The target was a FecR family protein from Comamonadaceae: MFFPTLGWRCLPVLLLLSCQAFAQSSTIGYVKTVGGDASLVLGSDTTAAVVGMPIQEGHILKTGNAGGLGVVLKDNTSLSLGSNSEMAVRDFLYLPGKDALKLELGLVRGTLYYISGVIAKLRPDAVAIKTPTGMIGVRGTQFLVLVDPEDAK

The starting binder was a nanobody, numbered here sequentially along its chain: QVQLVESGGGSVQPGESLRLSCQASGRSINNMFMAWYRQAPGKQRELVARIANDGTALYGDSAWGRFTISRDNTRNTVYLQMTSLNVEDTAVYYCNGIEINPPTLRNGNKYWGRGTQVTVSS

Predicted complex (target, then binder):
């Protein structure tokens, strides 16, 4: 009285995929323009920049010798990198209904053209650009910043 | 050829003020980041201040609250107004320029002046 059943119990594998979805749920902006050699780095992953590509917190934006990269954040902040530039989008919090506003950028090297969005217009002190020599707050509606390799010496 | 020539250095007493000038020739500063660096004896050269072509200024920690960088593009000149000088401000002060193409944000050639001595002593 034994039925030989080769019962493979299919375990649902769907639970393993849910953890990966949390890592990609927080889009804060998009690539708007690309010139020459430009890339996005997130953790160990490097991807060539393409117009429309999503930006996440922790992304590092890089440009080569003839590169250029423009991004727009969800608060309409516009960030344009010149050549030989490296900038991190370290923190972006845009919940104006809850008075939760923050934008922190790390400009490691190169040239940034900054155009203010809604965070800066509502709370200018919530915006910081950190550089190796110090921190820069918002200066009007648009401005240029240079970090030269000589500065880090 | 491009030249940057600093002037206005000299000896002053603590608490006094001094204004440095940097005259550029051979090229307009209209499309340059202009800067002042300084080097005290036995120390590394440090950024004092930088001013973008749009007038936006960045200050190093040593200059914060006491020094003001400015530019006069019509005279092709950059200034450093120094106030409340102390002995630690004794250094050679160098003018620096970095070309920029604003539409592309590409930086071009870098230029250095020969420096001007500032001495603060009682």
């Amino acid at each position: 009285m034994f039925f030989p059943t080769l019962g493979w119990r299919c375990l649902p594998v769907l639970l393993l995929l849910s953890c990966q979805a949390f890592a990609q749920s927080s889009t804060i902006g998009y690539v708007k323009t690309v010139g020459g050699d430009a890339s996005l780095v997130l953790g160990s992953d490097t991807t060539a920049a393409v117009v429309g590509m999503p930006i996440q917190e922790g992304h590092i934006l890089k440009t080569g010798n003839a590169g250029g990269l423009g991004v727009v954040l969800k608060d309409n902040t516009s960030l344009s990198l010149g050549s030989n530039s490296e900038m991190a989008v370290r923190d972006f919090l845009y919940l104006p209904g809850k008075d939760a506003l923050k934008l922190e950028l790390g400009l490691v090297r190169g040239t940034l053209y900054y155009i203010s969005g809604v965070i800066a217009k509502l709370r200018p002190d919530a915006v910081a650009i950190k550089t190796p020599t110090g921190m820069i707050g918002v200066r009007g509606t648009q401005f240029l910043v240079l970090v030269d390799p000589e500065d880090a010496k | 050829q491009v030249q940057l020539v600093e002037s206005g250095g000299g000896s002053v007493q603590p608490g006094e003020s001094l204004r440095l000038s940097c005259q550029a020739s051979g090229r307009s500063i209209n499309n340059m980041f202009m800067a002042w660096y300084r080097q005290a004896p036995g120390k590394q050269r440090e950024l004092v201040a930088r001013i973008a072509n749009d007038g936006t200024a960045l200050y190093g920690d040593s200059a914060w609250g006491r020094f003001t960088i400015s530019r006069d593009n019509t005279r092709n000149t950059v200034y450093l107004q120094m106030t409340s000088l102390n002995v630690e401000d004794t250094a050679v002060y160098y003018c620096n320029g970095i070309e920029i193409n604003p539409p592309t944000l590409r930086n071009g050639n870098k230029y250095w002046g020969r420096g001007t001595q500032v001495t603060v002593s009682s």

The site lay mostly on the target's strands, around Thr111 and the hydrophobic run from Phe143 to Leu146. Beside these sat an acidic patch of Asp148, Glu150 and Asp151. Nothing was assayed; every structure and every effect on binding was a model's prediction.

The first trial combined D54R in CDR2 with I98Y, R106S and N107Y in CDR3, a set predicted to impair binding. The binder's Asp54 had hydrogen-bonded to the backbone of the target's Leu144, whereas arginine found no steady partner. Nor did serine at 106, where contact had been slight anyway. Tyr98 kept the old contacts, and Tyr107 reached the target's Ser83 and Leu146, but the binder's Phe33 and Leu105 both lost the target's Thr111. No single change could be blamed.

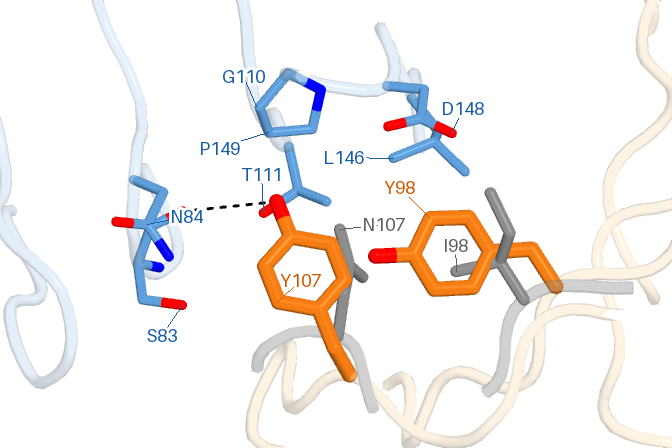
N107Y and I98Y near the target's Ser83, Thr111, Leu146 and Asp148, with old side chains gray, new ones orange and target residues blue. Dashes in these pictures mark polar contacts in a single prediction; some don't hold up in repeat predictions, and the text doesn't count them.

Next, the binder with I98R was predicted to underperform the starting design. Isoleucine had rested against the target's Leu146 and Asp148. Arginine made a salt bridge to Asp148 but gave up that packing, while the binder's Phe33 lost the target's Thr111 and Asp54 lost its hydrogen bond. A close nonpolar fit apparently mattered more here than an extra charge pair.

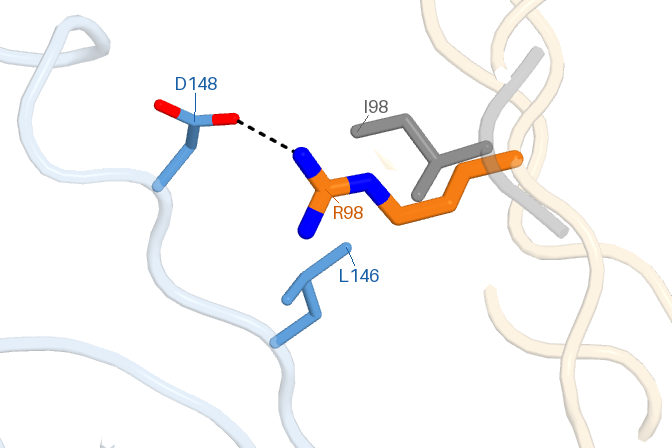
I98R beside the target's Leu146 and Asp148.

For R50S, in CDR2, the predicted call was worse. Arginine had laid its long chain against the target's Leu146 and paired its charge with Asp151. Serine, too short for either job, only grazed the target's Phe143 and Leu144, and the binder docked differently. The arginine probably helped set the orientation.

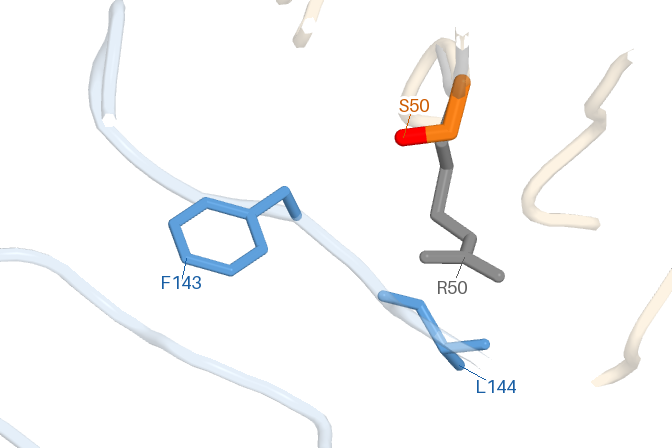
R50S near the target's Phe143 and Leu144, with the old binder laid onto the new pose.

P102F, in CDR3, was predicted to improve binding, and it was carried forward. Proline had made no lasting contact, but phenylalanine lay against the target's Leu144, and the binder's Ile100 joined it there. The binder's Leu105 also gained a backbone hydrogen bond with the target's Ser83, though Asn107 lost its bond to the target's Thr111. Covering a hydrophobic side chain with an aromatic ring was the likely benefit.

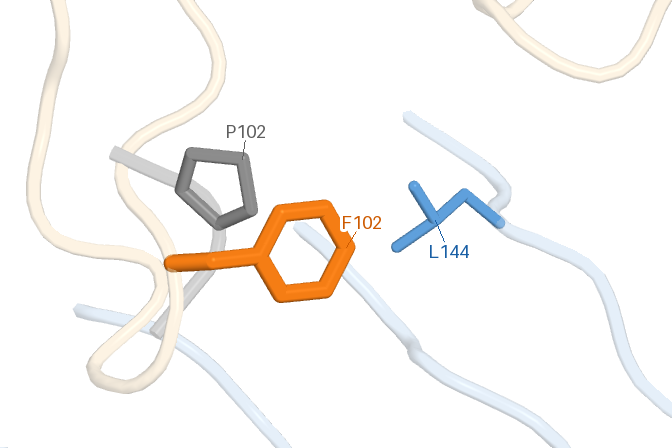
P102F beside the target's Leu144.

The binder with F33I, R50F, A52W and L105Y fell far below the best design so far in predicted binding. Phe33, in CDR1, had spanned the target's Thr111, Leu144, Val145 and Leu146. The binder's Arg50 had held Leu146 and Asp151, Ala52 had brushed Leu144, and Leu105 had lain across the target's Ser80, Gly82 and Thr111. The variant could not be placed reliably, so the four effects could not be separated.

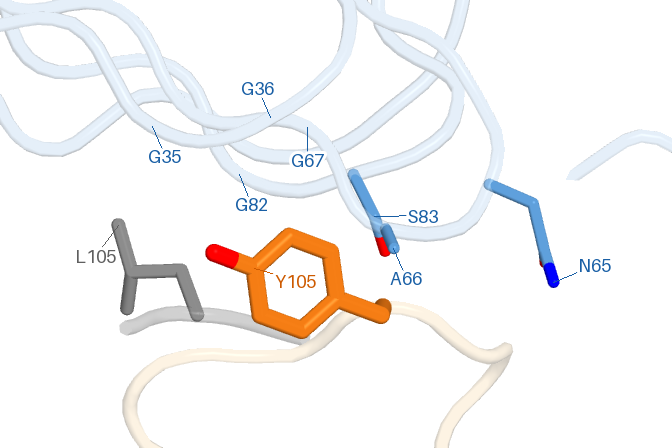
L105Y near the target's Ala66, Gly82 and Ser83, with the variant laid onto the earlier design's pose.

With L58K, in CDR2, the computed call was far worse. Leucine had nestled against the target's Gly134 and Ile136, and with lysine no convincing complex emerged. That nonpolar surface presumably offered nothing to compensate a buried charge.

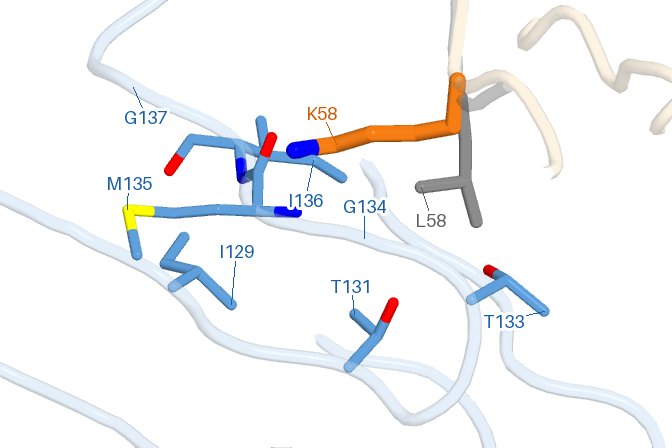
L58K near the target's Gly134 and Ile136, with the variant laid onto the earlier design's pose.

I98L was worth a look, because it was predicted to impair binding severely. Leucine still touched the target's Leu146 but no longer Asp148. The two side chains differ only in where they branch, so exact shape seemed to matter, although one lost contact hardly explained so large a drop.

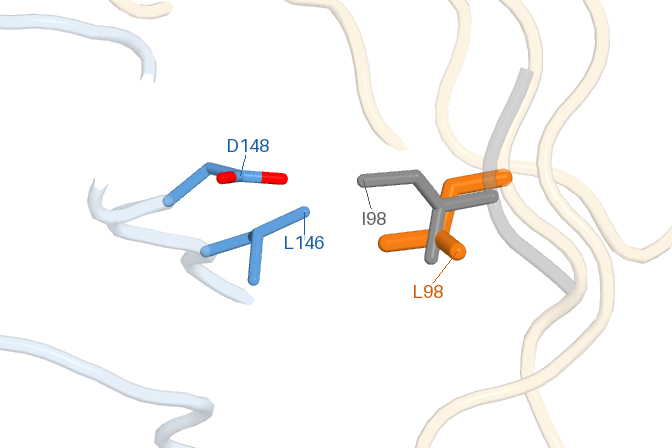
I98L beside the target's Leu146 and Asp148.

The binder with F33H was expected to bind far more weakly than the best design so far. Phenylalanine's contacts with the target's Thr111 and Leu144 through Leu146 gave way to an uncertain pose. Histidine kept a ring, but a smaller, polar one, probably ill suited to this greasy patch.

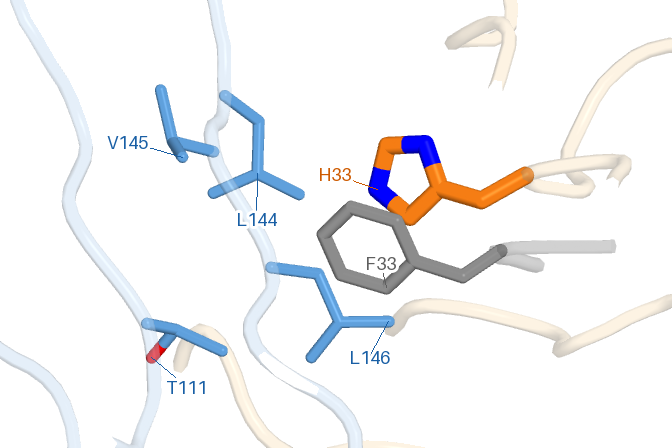
F33H with the target's Thr111, Leu144, Val145 and Leu146.

For F33A, L58W, I98L and L105E together, the predicted call was far worse. The set removed the binder's central ring, put bulk where leucine had met the target's Ile136, and placed a charge where another leucine had met the target's Gly82. No dependable pose remained. I98L alone had already been costly, so little could be concluded about the other three.

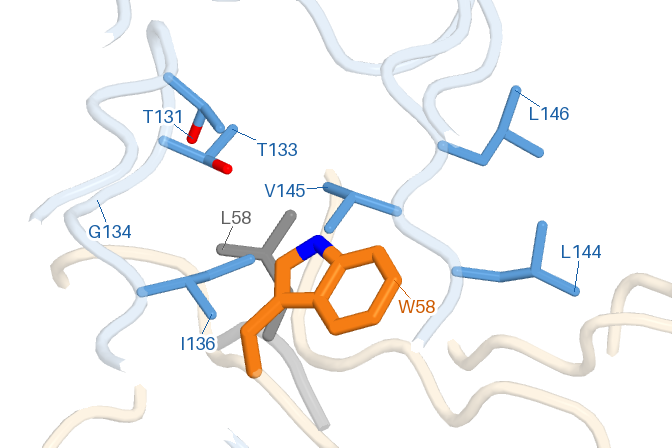
L58W near the target's Thr131, Gly134 and Ile136, with the variant laid onto the earlier design's pose.

D54E was predicted to strengthen binding, and it joined P102F in the best design so far. Since P102F, the binder's Asp54 had leaned on the target's Phe143 without its original hydrogen bond to the Leu144 backbone. Glutamate made both contacts. One extra methylene plausibly gave the same charge the reach it needed.

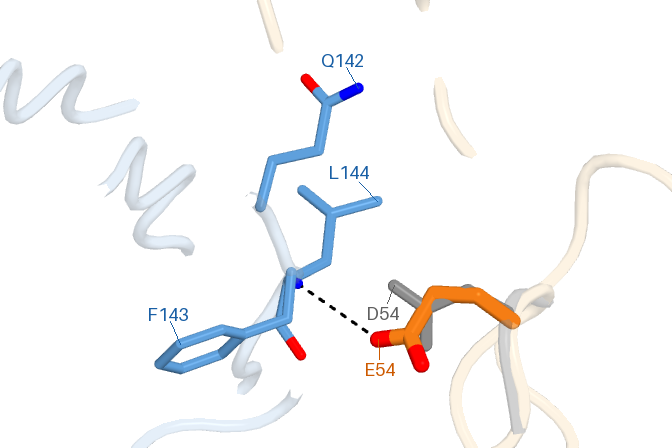
D54E beside the target's Gln142, Phe143 and Leu144.

The binder with F33D trailed the best design so far by a wide predicted margin. Where phenylalanine had covered the target's Thr111 and Leu144 through Leu146, aspartate yielded no trustworthy pose. A short, charged side chain would be expected to cover little of that surface and be costly to bury.

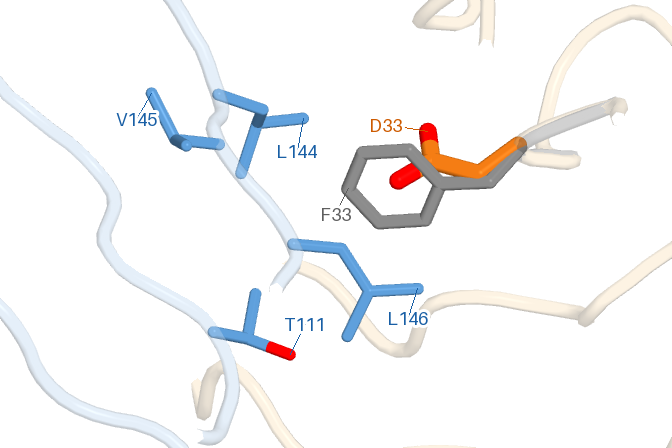
F33D near the target's Thr111 and Leu144 through Leu146, with the variant laid onto the earlier design's pose.

For I100F, in CDR3, the computed call was little difference, and isoleucine stayed. Both side chains rested on the target's Leu144. The binder's Leu105 and Asn107 lost their hydrogen bonds to the target's Ser83, so either those bonds counted for little or the larger ring offset them.

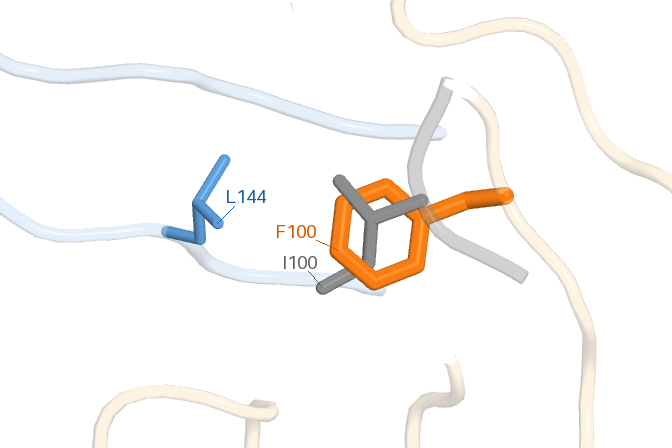
I100F beside the target's Leu144.

Y59N, in CDR2, hardly moved predicted binding and was not kept. Tyrosine and asparagine each only skimmed the target's Thr133, as one might expect of a tolerant position at the rim.

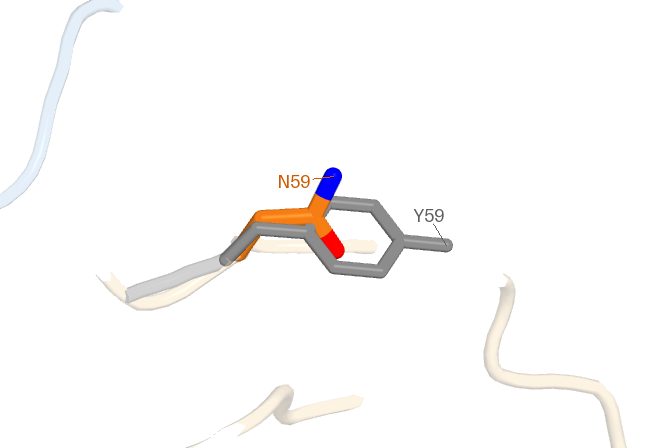
Y59N, with no target residue close enough to be drawn.

The binder with M32L, N53V, N107L and K110R was predicted to outbind the best design so far, and all four changes were kept. Position 32 in CDR1 still had no steady contact, and 53 in CDR2 still only brushed the target's Leu144. In CDR3, Leu107 traded asparagine's hydrogen bonds to the target's Ser83 for packing on Leu146. The binder's Arg110 retained lysine's salt bridge to the target's Asp148 and also lay against Glu150. Elsewhere, the binder's Arg106 gained the target's Ala66, while framework contacts with the acidic patch shifted and Arg45 lost a salt bridge. The two CDR3 changes looked the likeliest contributors, but neither was tested alone.

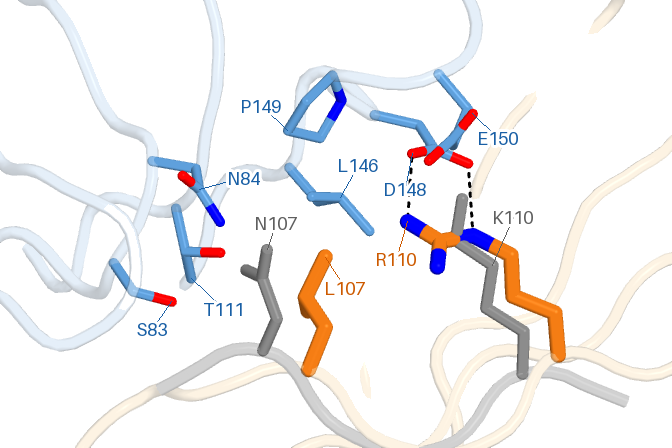
N107L and K110R near the target's Ser83, Leu146, Asp148 and Glu150.

With F33P, the predicted call was worse. Of phenylalanine's four target partners, proline kept only Leu146. The binder's Ala52 and Phe102 also came off the target's Leu144, and new contacts from Ile100, Leu105 and Leu107 did not make up the difference. Being nonpolar was apparently not enough without the broad ring.

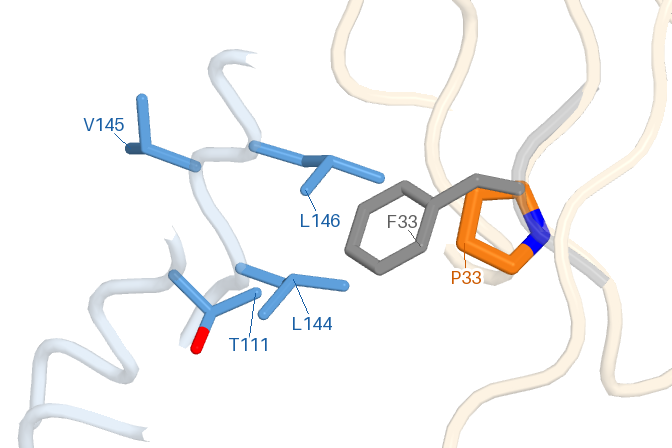
F33P with the target's Thr111, Leu144, Val145 and Leu146.

The set R50Y, Y59F, L105K and L107Q was predicted to weaken binding greatly. The binder's Arg50 and Leu107 had both pressed on the target's Leu146, Leu105 had covered the target's Ser80, Gly82 and Tyr113, and Tyr59 had been marginal. The variant had no credible pose. Turning two packing leucines polar was a plausible cause, but so was losing the arginine.

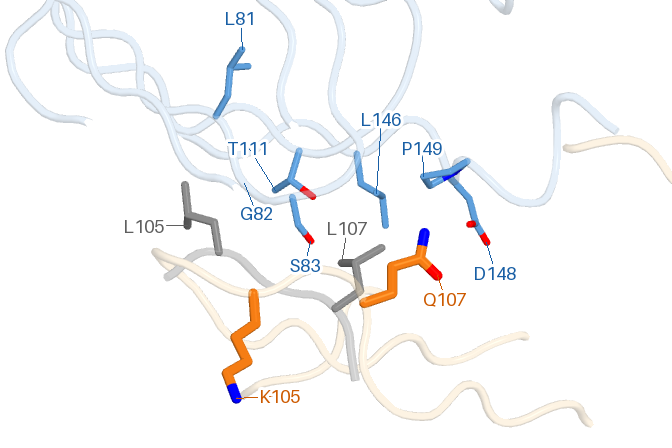
L105K and L107Q near the target's Gly82, Thr111 and Leu146, with the variant laid onto the earlier design's pose.

The overall best design carried M32L, N53V, D54E, P102F, N107L and K110R. It was predicted to bind far better than the start, with a confidently modelled interface.

Its sequence was: QVQLVESGGGSVQPGESLRLSCQASGRSINNLFMAWYRQAPGKQRELVARIAVEGTALYGDSAWGRFTISRDNTRNTVYLQMTSLNVEDTAVYYCNGIEINFPTLRLGNRYWGRGTQVTVSS

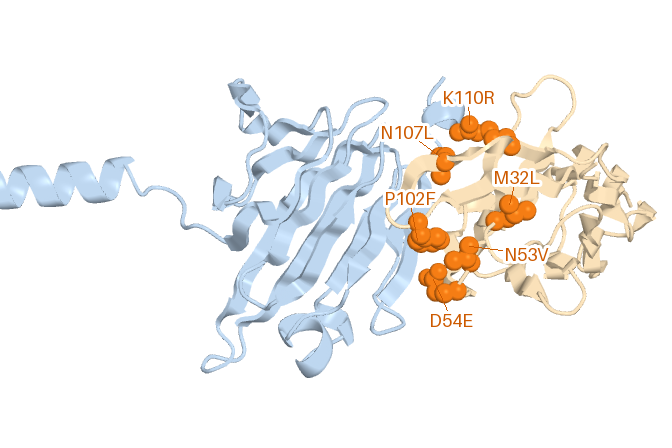
The whole final complex, with the target pale blue, the binder pale orange and side chains that differ from the start as orange spheres.

So what did this target want? Above all, the predictions favored well-fitted hydrophobic cover of its Leu144 and Leu146, supplied by the binder's Phe33, Ile98 and Phe102. They also favored Leu58 against the target's Ile136, a long arginine at 50 beside Leu146, and glutamate at 54 to reach the Leu144 backbone. With less direct evidence, they favored leucines at binder positions 105 and 107, and arginine at 110 facing the target's Asp148. Positions 59 and 100 tolerated the one change tried at each. What the predictions argued against was a smaller or polar side chain at 33, a short one at 50, a positive charge at 58 or 98, and even the modest reshaping of Ile98 into leucine.